A series of minibinder mutants against a Nocardia transcriptional regulator

The target is a winged helix-turn-helix transcriptional regulator from Nocardia cyriacigeorgica.

Target sequence: MSRDAGGFELPLRMLAAFRAAIDEVHADLAEHGHPDLRPMHGFLFQAIARSGPQGCTAADLGRALGISKQAAGKHIDNLERLGYLRRGHDPADARRKVYTLSDRGVEMLDRSAATFDRIHARWAAALGAERMAALEADLRTLAPGELFRMDTPSWFGP

Starting binder sequence: GPPEDYAAIDELSRKAREWHDALMRADEVVDERKRGVDRAYERFQRKAEDVRRAIEAGDEERVRRAYKAAVQAAFPLNAFHTLYN

Every structure and binding outcome here is a computed prediction, not a measurement.

1. The binder mutant Y67->T + A79->G ranks lower than the starting design, which remains the reference. Both mutations shrink side chains in helix 3, and glycine also tends to destabilize helices. Neither design can be placed reliably on the target, so there are no contacts to explain the difference.

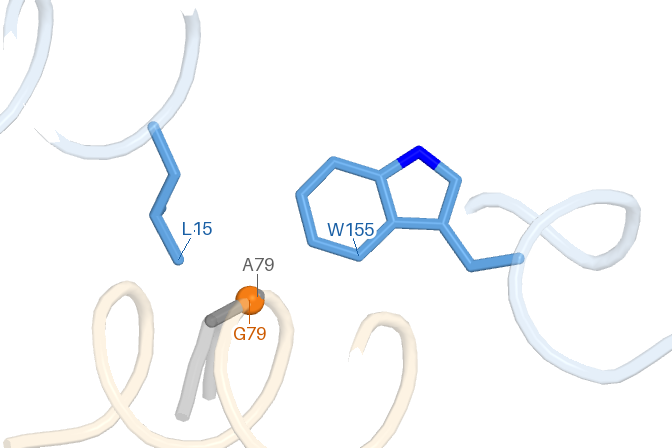
A79->G with target L15 and W155, showing the old side chain in gray, the new one in orange and target residues in blue. Each close-up shows one of several predicted models, with close polar atoms joined by dashes; the text counts only contacts that most of the models share.

2. R64->N + Y67->W is predicted to strengthen binding and becomes the reference. The binder now has a defined position, with helix 3 meeting the target's N-terminal loop. N64 hydrogen-bonds to target R3, and W67 lies against target M1 and R3. A broad indole plausibly suits those long side chains, while losing the binder's arginine may relieve repulsion from target R3. Either mutation could account for the gain.

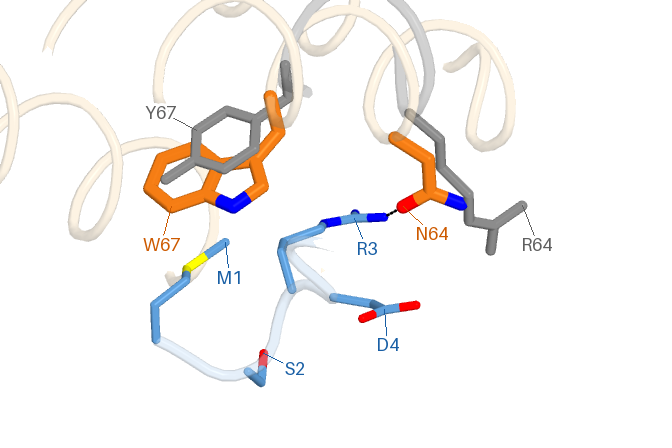
R64->N + Y67->W with target M1, S2, R3 and D4.

3. W67->I + F75->W ranks far lower. In helix 3 of the reference, W67 covers target M1 and R3, and F75 sits in a hydrophobic patch formed by target F8, P11, L12 and L15. The mutant has no reliable placement. Isoleucine may offer too little surface at 67, or tryptophan may be too bulky at 75.

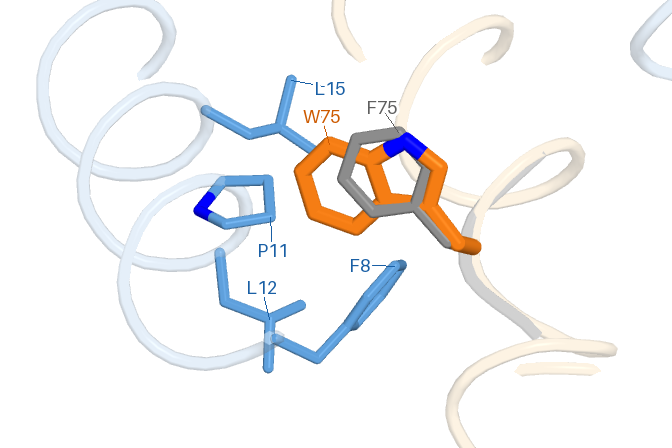
F75->W laid onto the reference pose, with target F8, P11, L12 and L15.

4. V71->M + F75->R is predicted to weaken binding greatly. Both original helix 3 residues touch target F8, and after their replacement the docking becomes uncertain. Putting a charge into the nonpolar patch around binder position 75 is a likely cost, although the longer methionine at 71 may also contribute.

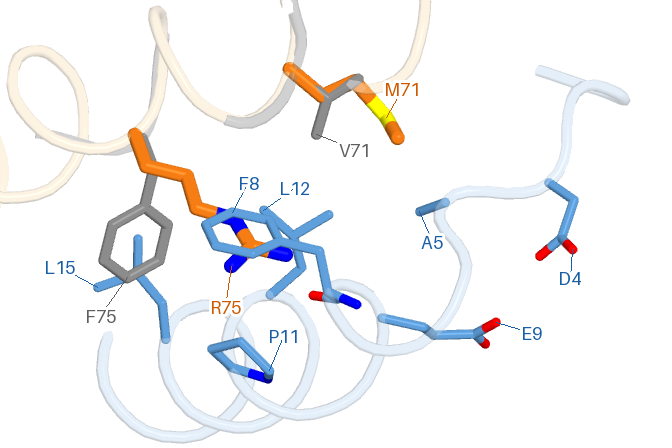
V71->M + F75->R laid onto the reference pose, with target residues including F8, P11, L12 and L15.

5. A26->L + N78->L leaves the ranking about unchanged and is not kept. In a binder loop, L26 only grazes target R38, where alanine has no consistent partner. In helix 3, leucine at 78 rests on target L15 just as asparagine does. Binder L83 and Y84 gain contacts with target W155 and M150, respectively, while binder K68 and T82 lose target A5 and R19. These shifts may cancel out.

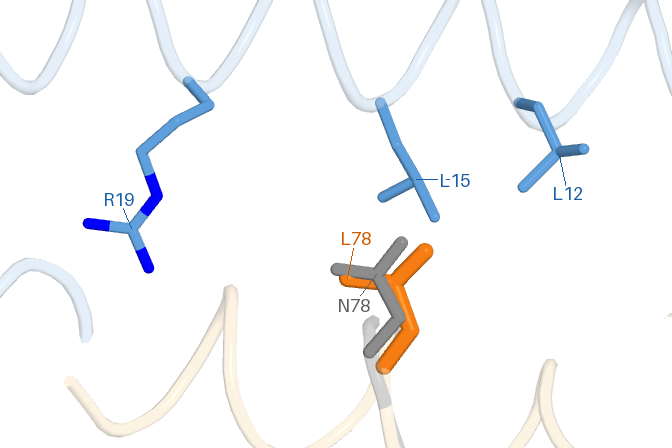
N78->L with target L12, L15 and R19.

6. With V37->T + A79->I, the design ranks far lower. In the reference, V37 in helix 2 meets target F156, and A79 in helix 3 meets target L15 and W155. No convincing complex is modelled for the mutant. Threonine would bring a hydroxyl into a nonpolar contact, and isoleucine may fit poorly in the alanine's space, but the two effects cannot be separated.

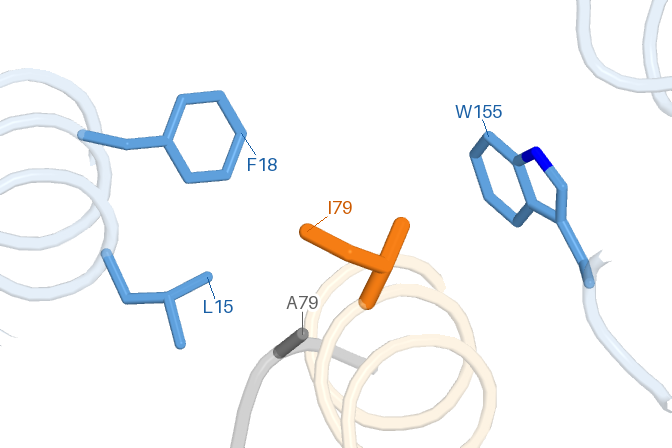
A79->I with target L15, F18 and W155.

7. V63->W + F80->R sharply weakens predicted binding. The reference uses these helix 3 residues to contact target R3 and F156, respectively, and the mutant's position is unresolved. Arginine is probably a poor substitute in the contact between two phenylalanines, and tryptophan may crowd the valine's site.

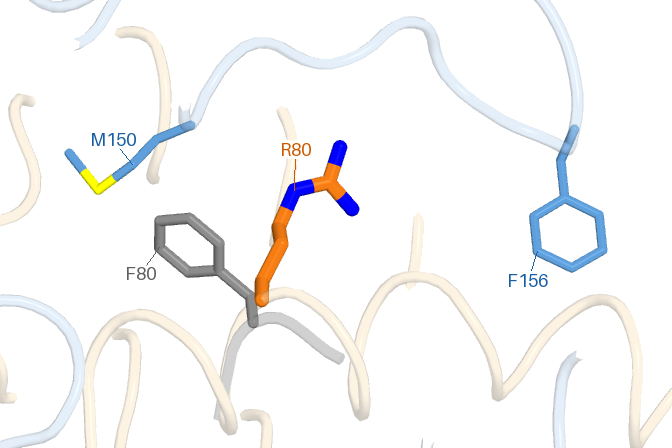
F80->R with target M150 and F156.

8. D27->L + T82->S ranks far below the reference. There, loop residue D27 shares a backbone hydrogen bond with target K74, and T82 in helix 3 nestles against target L15, F18 and R19. The mutant cannot be docked with confidence. Serine lacks the methyl group that may support this packing, while leucine could change the shape of the loop.

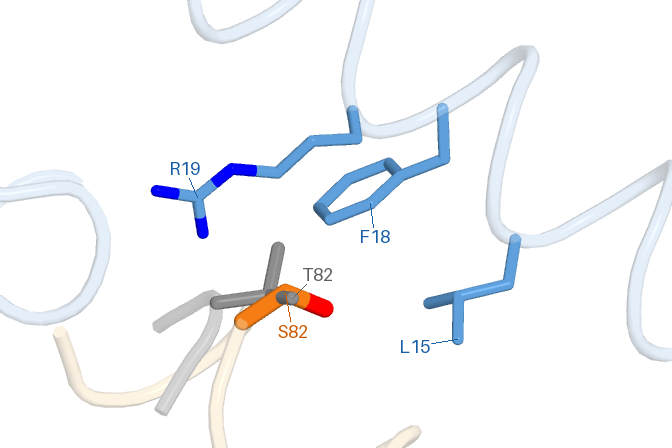
T82->S with target L15, F18 and R19.

9. Q72->P + A79->V ranks higher, and both helix 3 mutations enter the reference. Proline keeps the glutamine's contact with target F8, while valine keeps target W155 but not L15. The clearest gain is in the binder loop, where E28 now hydrogen-bonds to target H41 and H75. Meanwhile, binder A8 and K68 lose target M1 and A5. Proline often bends a helix, so the pair may reseat the binder; the local contacts alone do not explain the improvement.

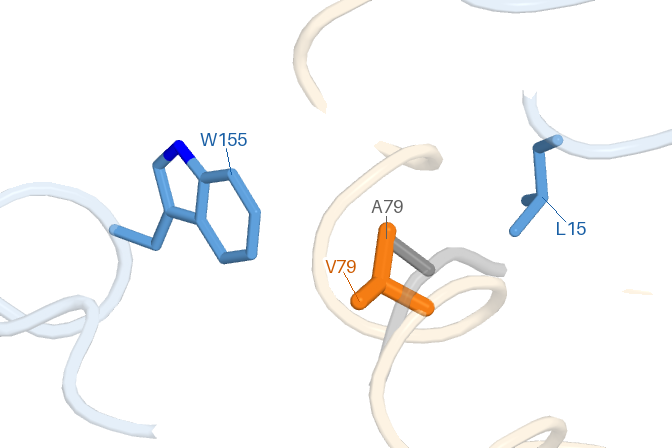
A79->V with target L15 and W155.

10. F80->Y + Y84->F ranks about level with the reference, which stays. In helix 3, Y80 retains target T152, W155 and F156 and adds a hydrogen bond to that threonine. F84 lies against target M40 and H75, as the tyrosine does. The rings appear to matter more than the hydroxyls, though opposing effects could be hidden in the pair.

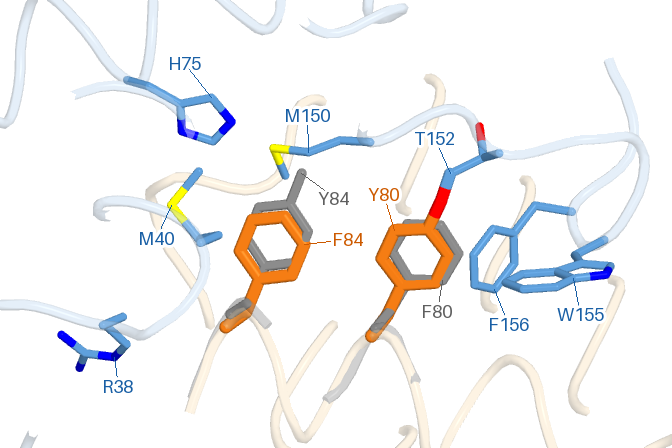
F80->Y + Y84->F with target residues including M40, H75, T152, W155 and F156.

11. R33->W + P72->F is predicted to weaken binding severely. In the reference, R33 in helix 2 touches target F156, and P72 in helix 3 touches target F8. Although both partners are aromatic, offering them large rings leaves the binder without a dependable placement. One or both rings may be too big for the available space.

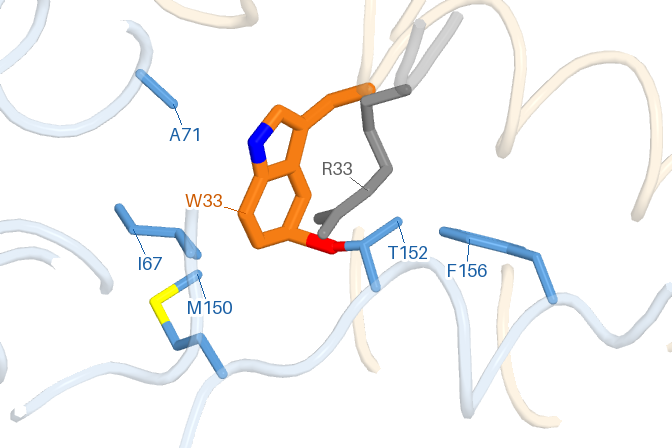
R33->W with target I67, A71, M150, T152 and F156.

12. D27->N + K68->Y ranks much lower. The reference has a backbone hydrogen bond between loop residue D27 and target K74, while K68 in helix 3 only brushes target D4 and G6. The mutant's binding mode is uncertain. These contacts do not explain so large a loss, since asparagine could in principle keep a backbone bond.

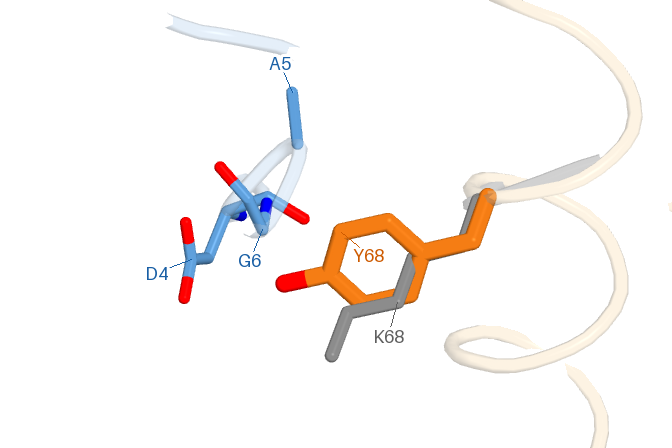
K68->Y laid onto the reference pose, with target D4, A5 and G6.

13. A26->Q + R33->E is predicted to strengthen binding greatly, and this mutant takes over as the reference. Q26 in the loop makes a glancing contact with target R38, and position 33 in helix 2 moves from target F156 to T152. Binder F75, V79 and Y84 pick up target W155, L15 and M150, respectively, while binder R39 and R43 lose hydrogen bonds to the backbone of target F156 and W155. Better hydrophobic packing may outweigh those bonds, but neither mutation can be credited alone.

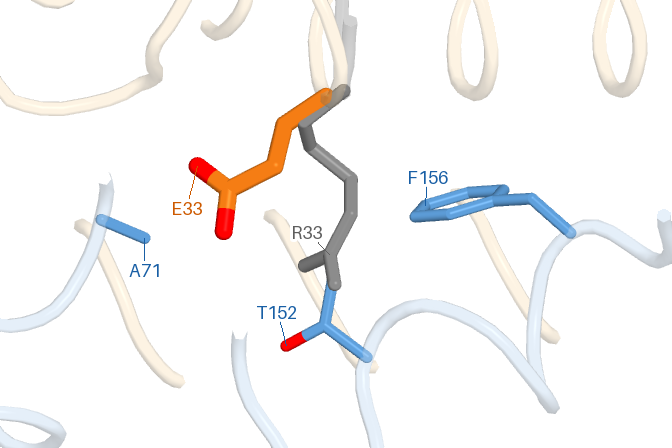
R33->E with target A71, T152 and F156.

14. P72->A + N78->L ranks lower. Both helix 3 positions keep their packing partners, target F8 and L15, but leucine cannot make the hydrogen bond that N78 forms with target R19 in this reference. Binder F75 and V79 also lose target L15, and binder L83 loses target F18. N78->L appears tolerated in mutant 5, where there is no such bond to lose, so the cost here may come from that bond, the proline or both.

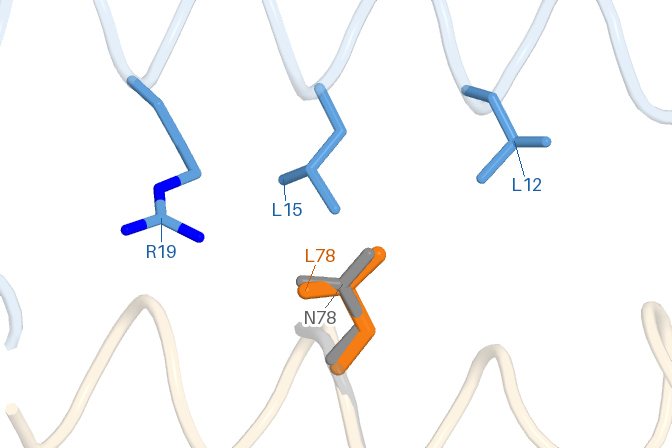
N78->L with target L12, L15 and R19.

15. Q26->R + R39->K brings a large drop in predicted binding. R26 puts a positive charge close to target R38, and its loop neighbor E28 loses its hydrogen bonds to target H41, H75 and N78. In helix 2, K39 keeps the bond to the backbone of target P158 but loses the arginine's packing against it. Repulsion that displaces the loop is a plausible cause, with the lysine possibly adding to it.

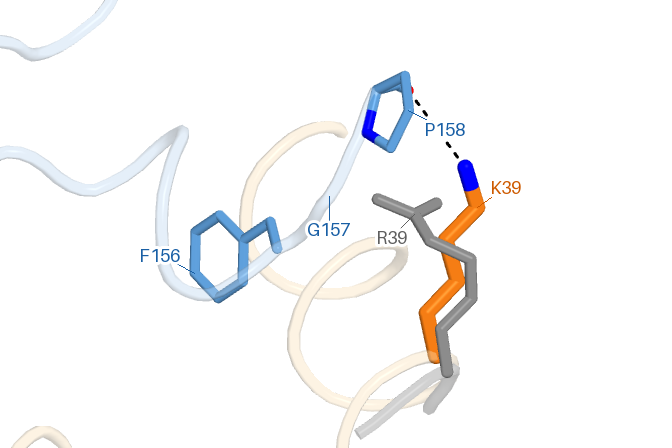
R39->K with target F156, G157 and P158.

16. For P72->N + N78->G, the ranking is far lower. N72 still meets target F8, but G78 hardly reaches target L15 and loses the hydrogen bond to target R19. A new contact between binder E28 and target K74 does not compensate. Glycine may loosen helix 3 as well as remove interactions, and asparagine may suit the target's ring less well than proline does.

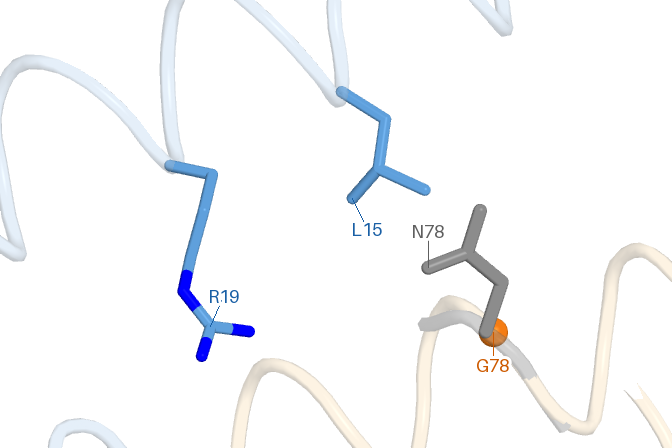
N78->G with target L15 and R19.

17. V79->M + T82->Q is expected to weaken binding. In helix 3, M79 retains target L15 and W155, while Q82 keeps target L15 and R19, with a backbone hydrogen bond to the latter, but loses target F18. Binder L83 gains target W155, yet binder E33, F75 and Y84 lose target T152, W155 and M150, respectively. The longer side chains may hold nearby surfaces apart.

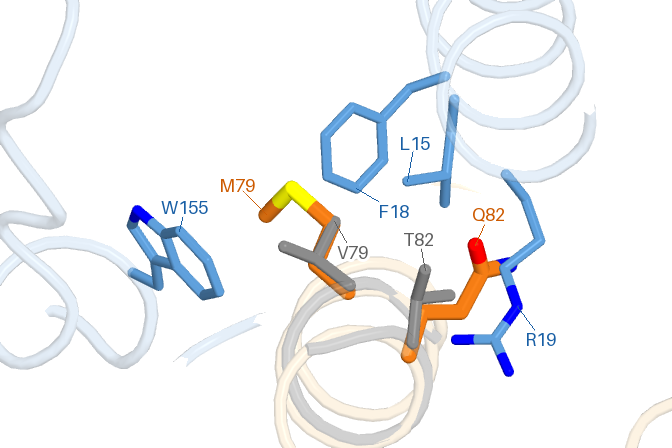
V79->M + T82->Q with target L15, F18, R19 and W155.

18. E60->Y + P76->W ranks far lower than the reference. Both lie in helix 3. Tyrosine gives up the salt bridge from E60 to target R3 and finds no lasting contact in return. P76 fits against target W155 and F156, whereas the larger tryptophan meets only the former. Binder E33 and F75 also lose target T152 and W155. Lost charge pairing and crowding could both contribute.

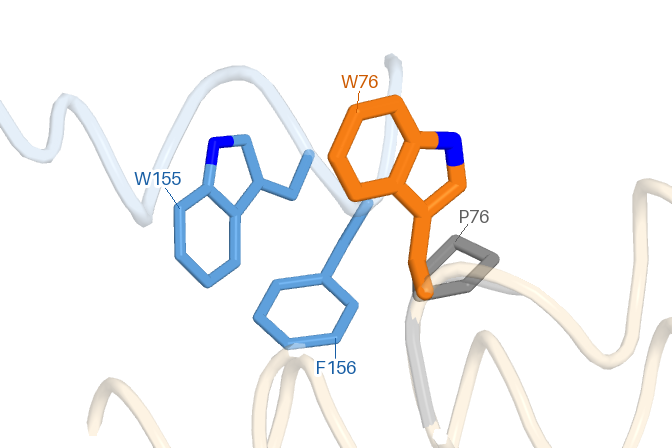
P76->W with target W155 and F156.

The best design overall is mutant 13, which carries R64->N + Y67->W + Q72->P + A79->V + A26->Q + R33->E. It ranks far higher than the start, and its interface is predicted with confidence.

Final binder sequence: GPPEDYAAIDELSRKAREWHDALMRQDEVVDEEKRGVDRAYERFQRKAEDVRRAIEAGDEERVNRAWKAAVPAAFPLNVFHTLYN

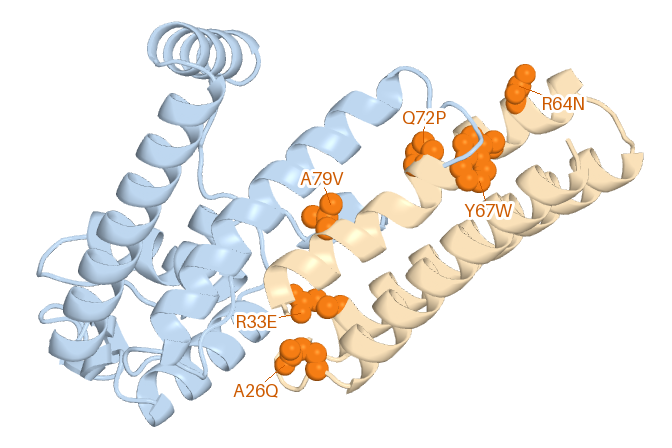
The whole final complex, with the target in pale blue, the binder in pale orange and side chains that differ from the start as orange spheres.

The predictions favor a binder whose helix 3 presents a closely fitted hydrophobic face. Phenylalanine at 75 covers target F8, P11, L12, L15 and W155. Around it, compact V71, P72, P76, V79 and T82 fit against the target's helix and its W155 and F156. Binder L83 reaches target F18 and F43, and V37 and A40 in helix 2 also meet target F156. Binder positions 80 and 84 appear to accept either phenylalanine or tyrosine.

Polar contacts flank this core. Target R3 is met by acidic binder residues at 5 and 60, an amide at 64 and an indole at 67. Binder N78 and T82 hydrogen-bond to target R19, and R39 to the backbone of target P158. In the binder loop, D27 holds target K74 through a backbone bond, and E28 bonds to target H41, H75 and N78. Neutral glutamine at binder position 26 is favored together with glutamate at 33.

Because the mutations come in pairs, the cautions for single binder positions are inferences. The predictions disfavor positive charge at 26, 75 or 80, glycine in helix 3, large rings at 33, 72 or 76, and loss of the acids at 27 and 60. On this target, they favor side chains that match the local shape and charge over those that simply add hydrophobic bulk.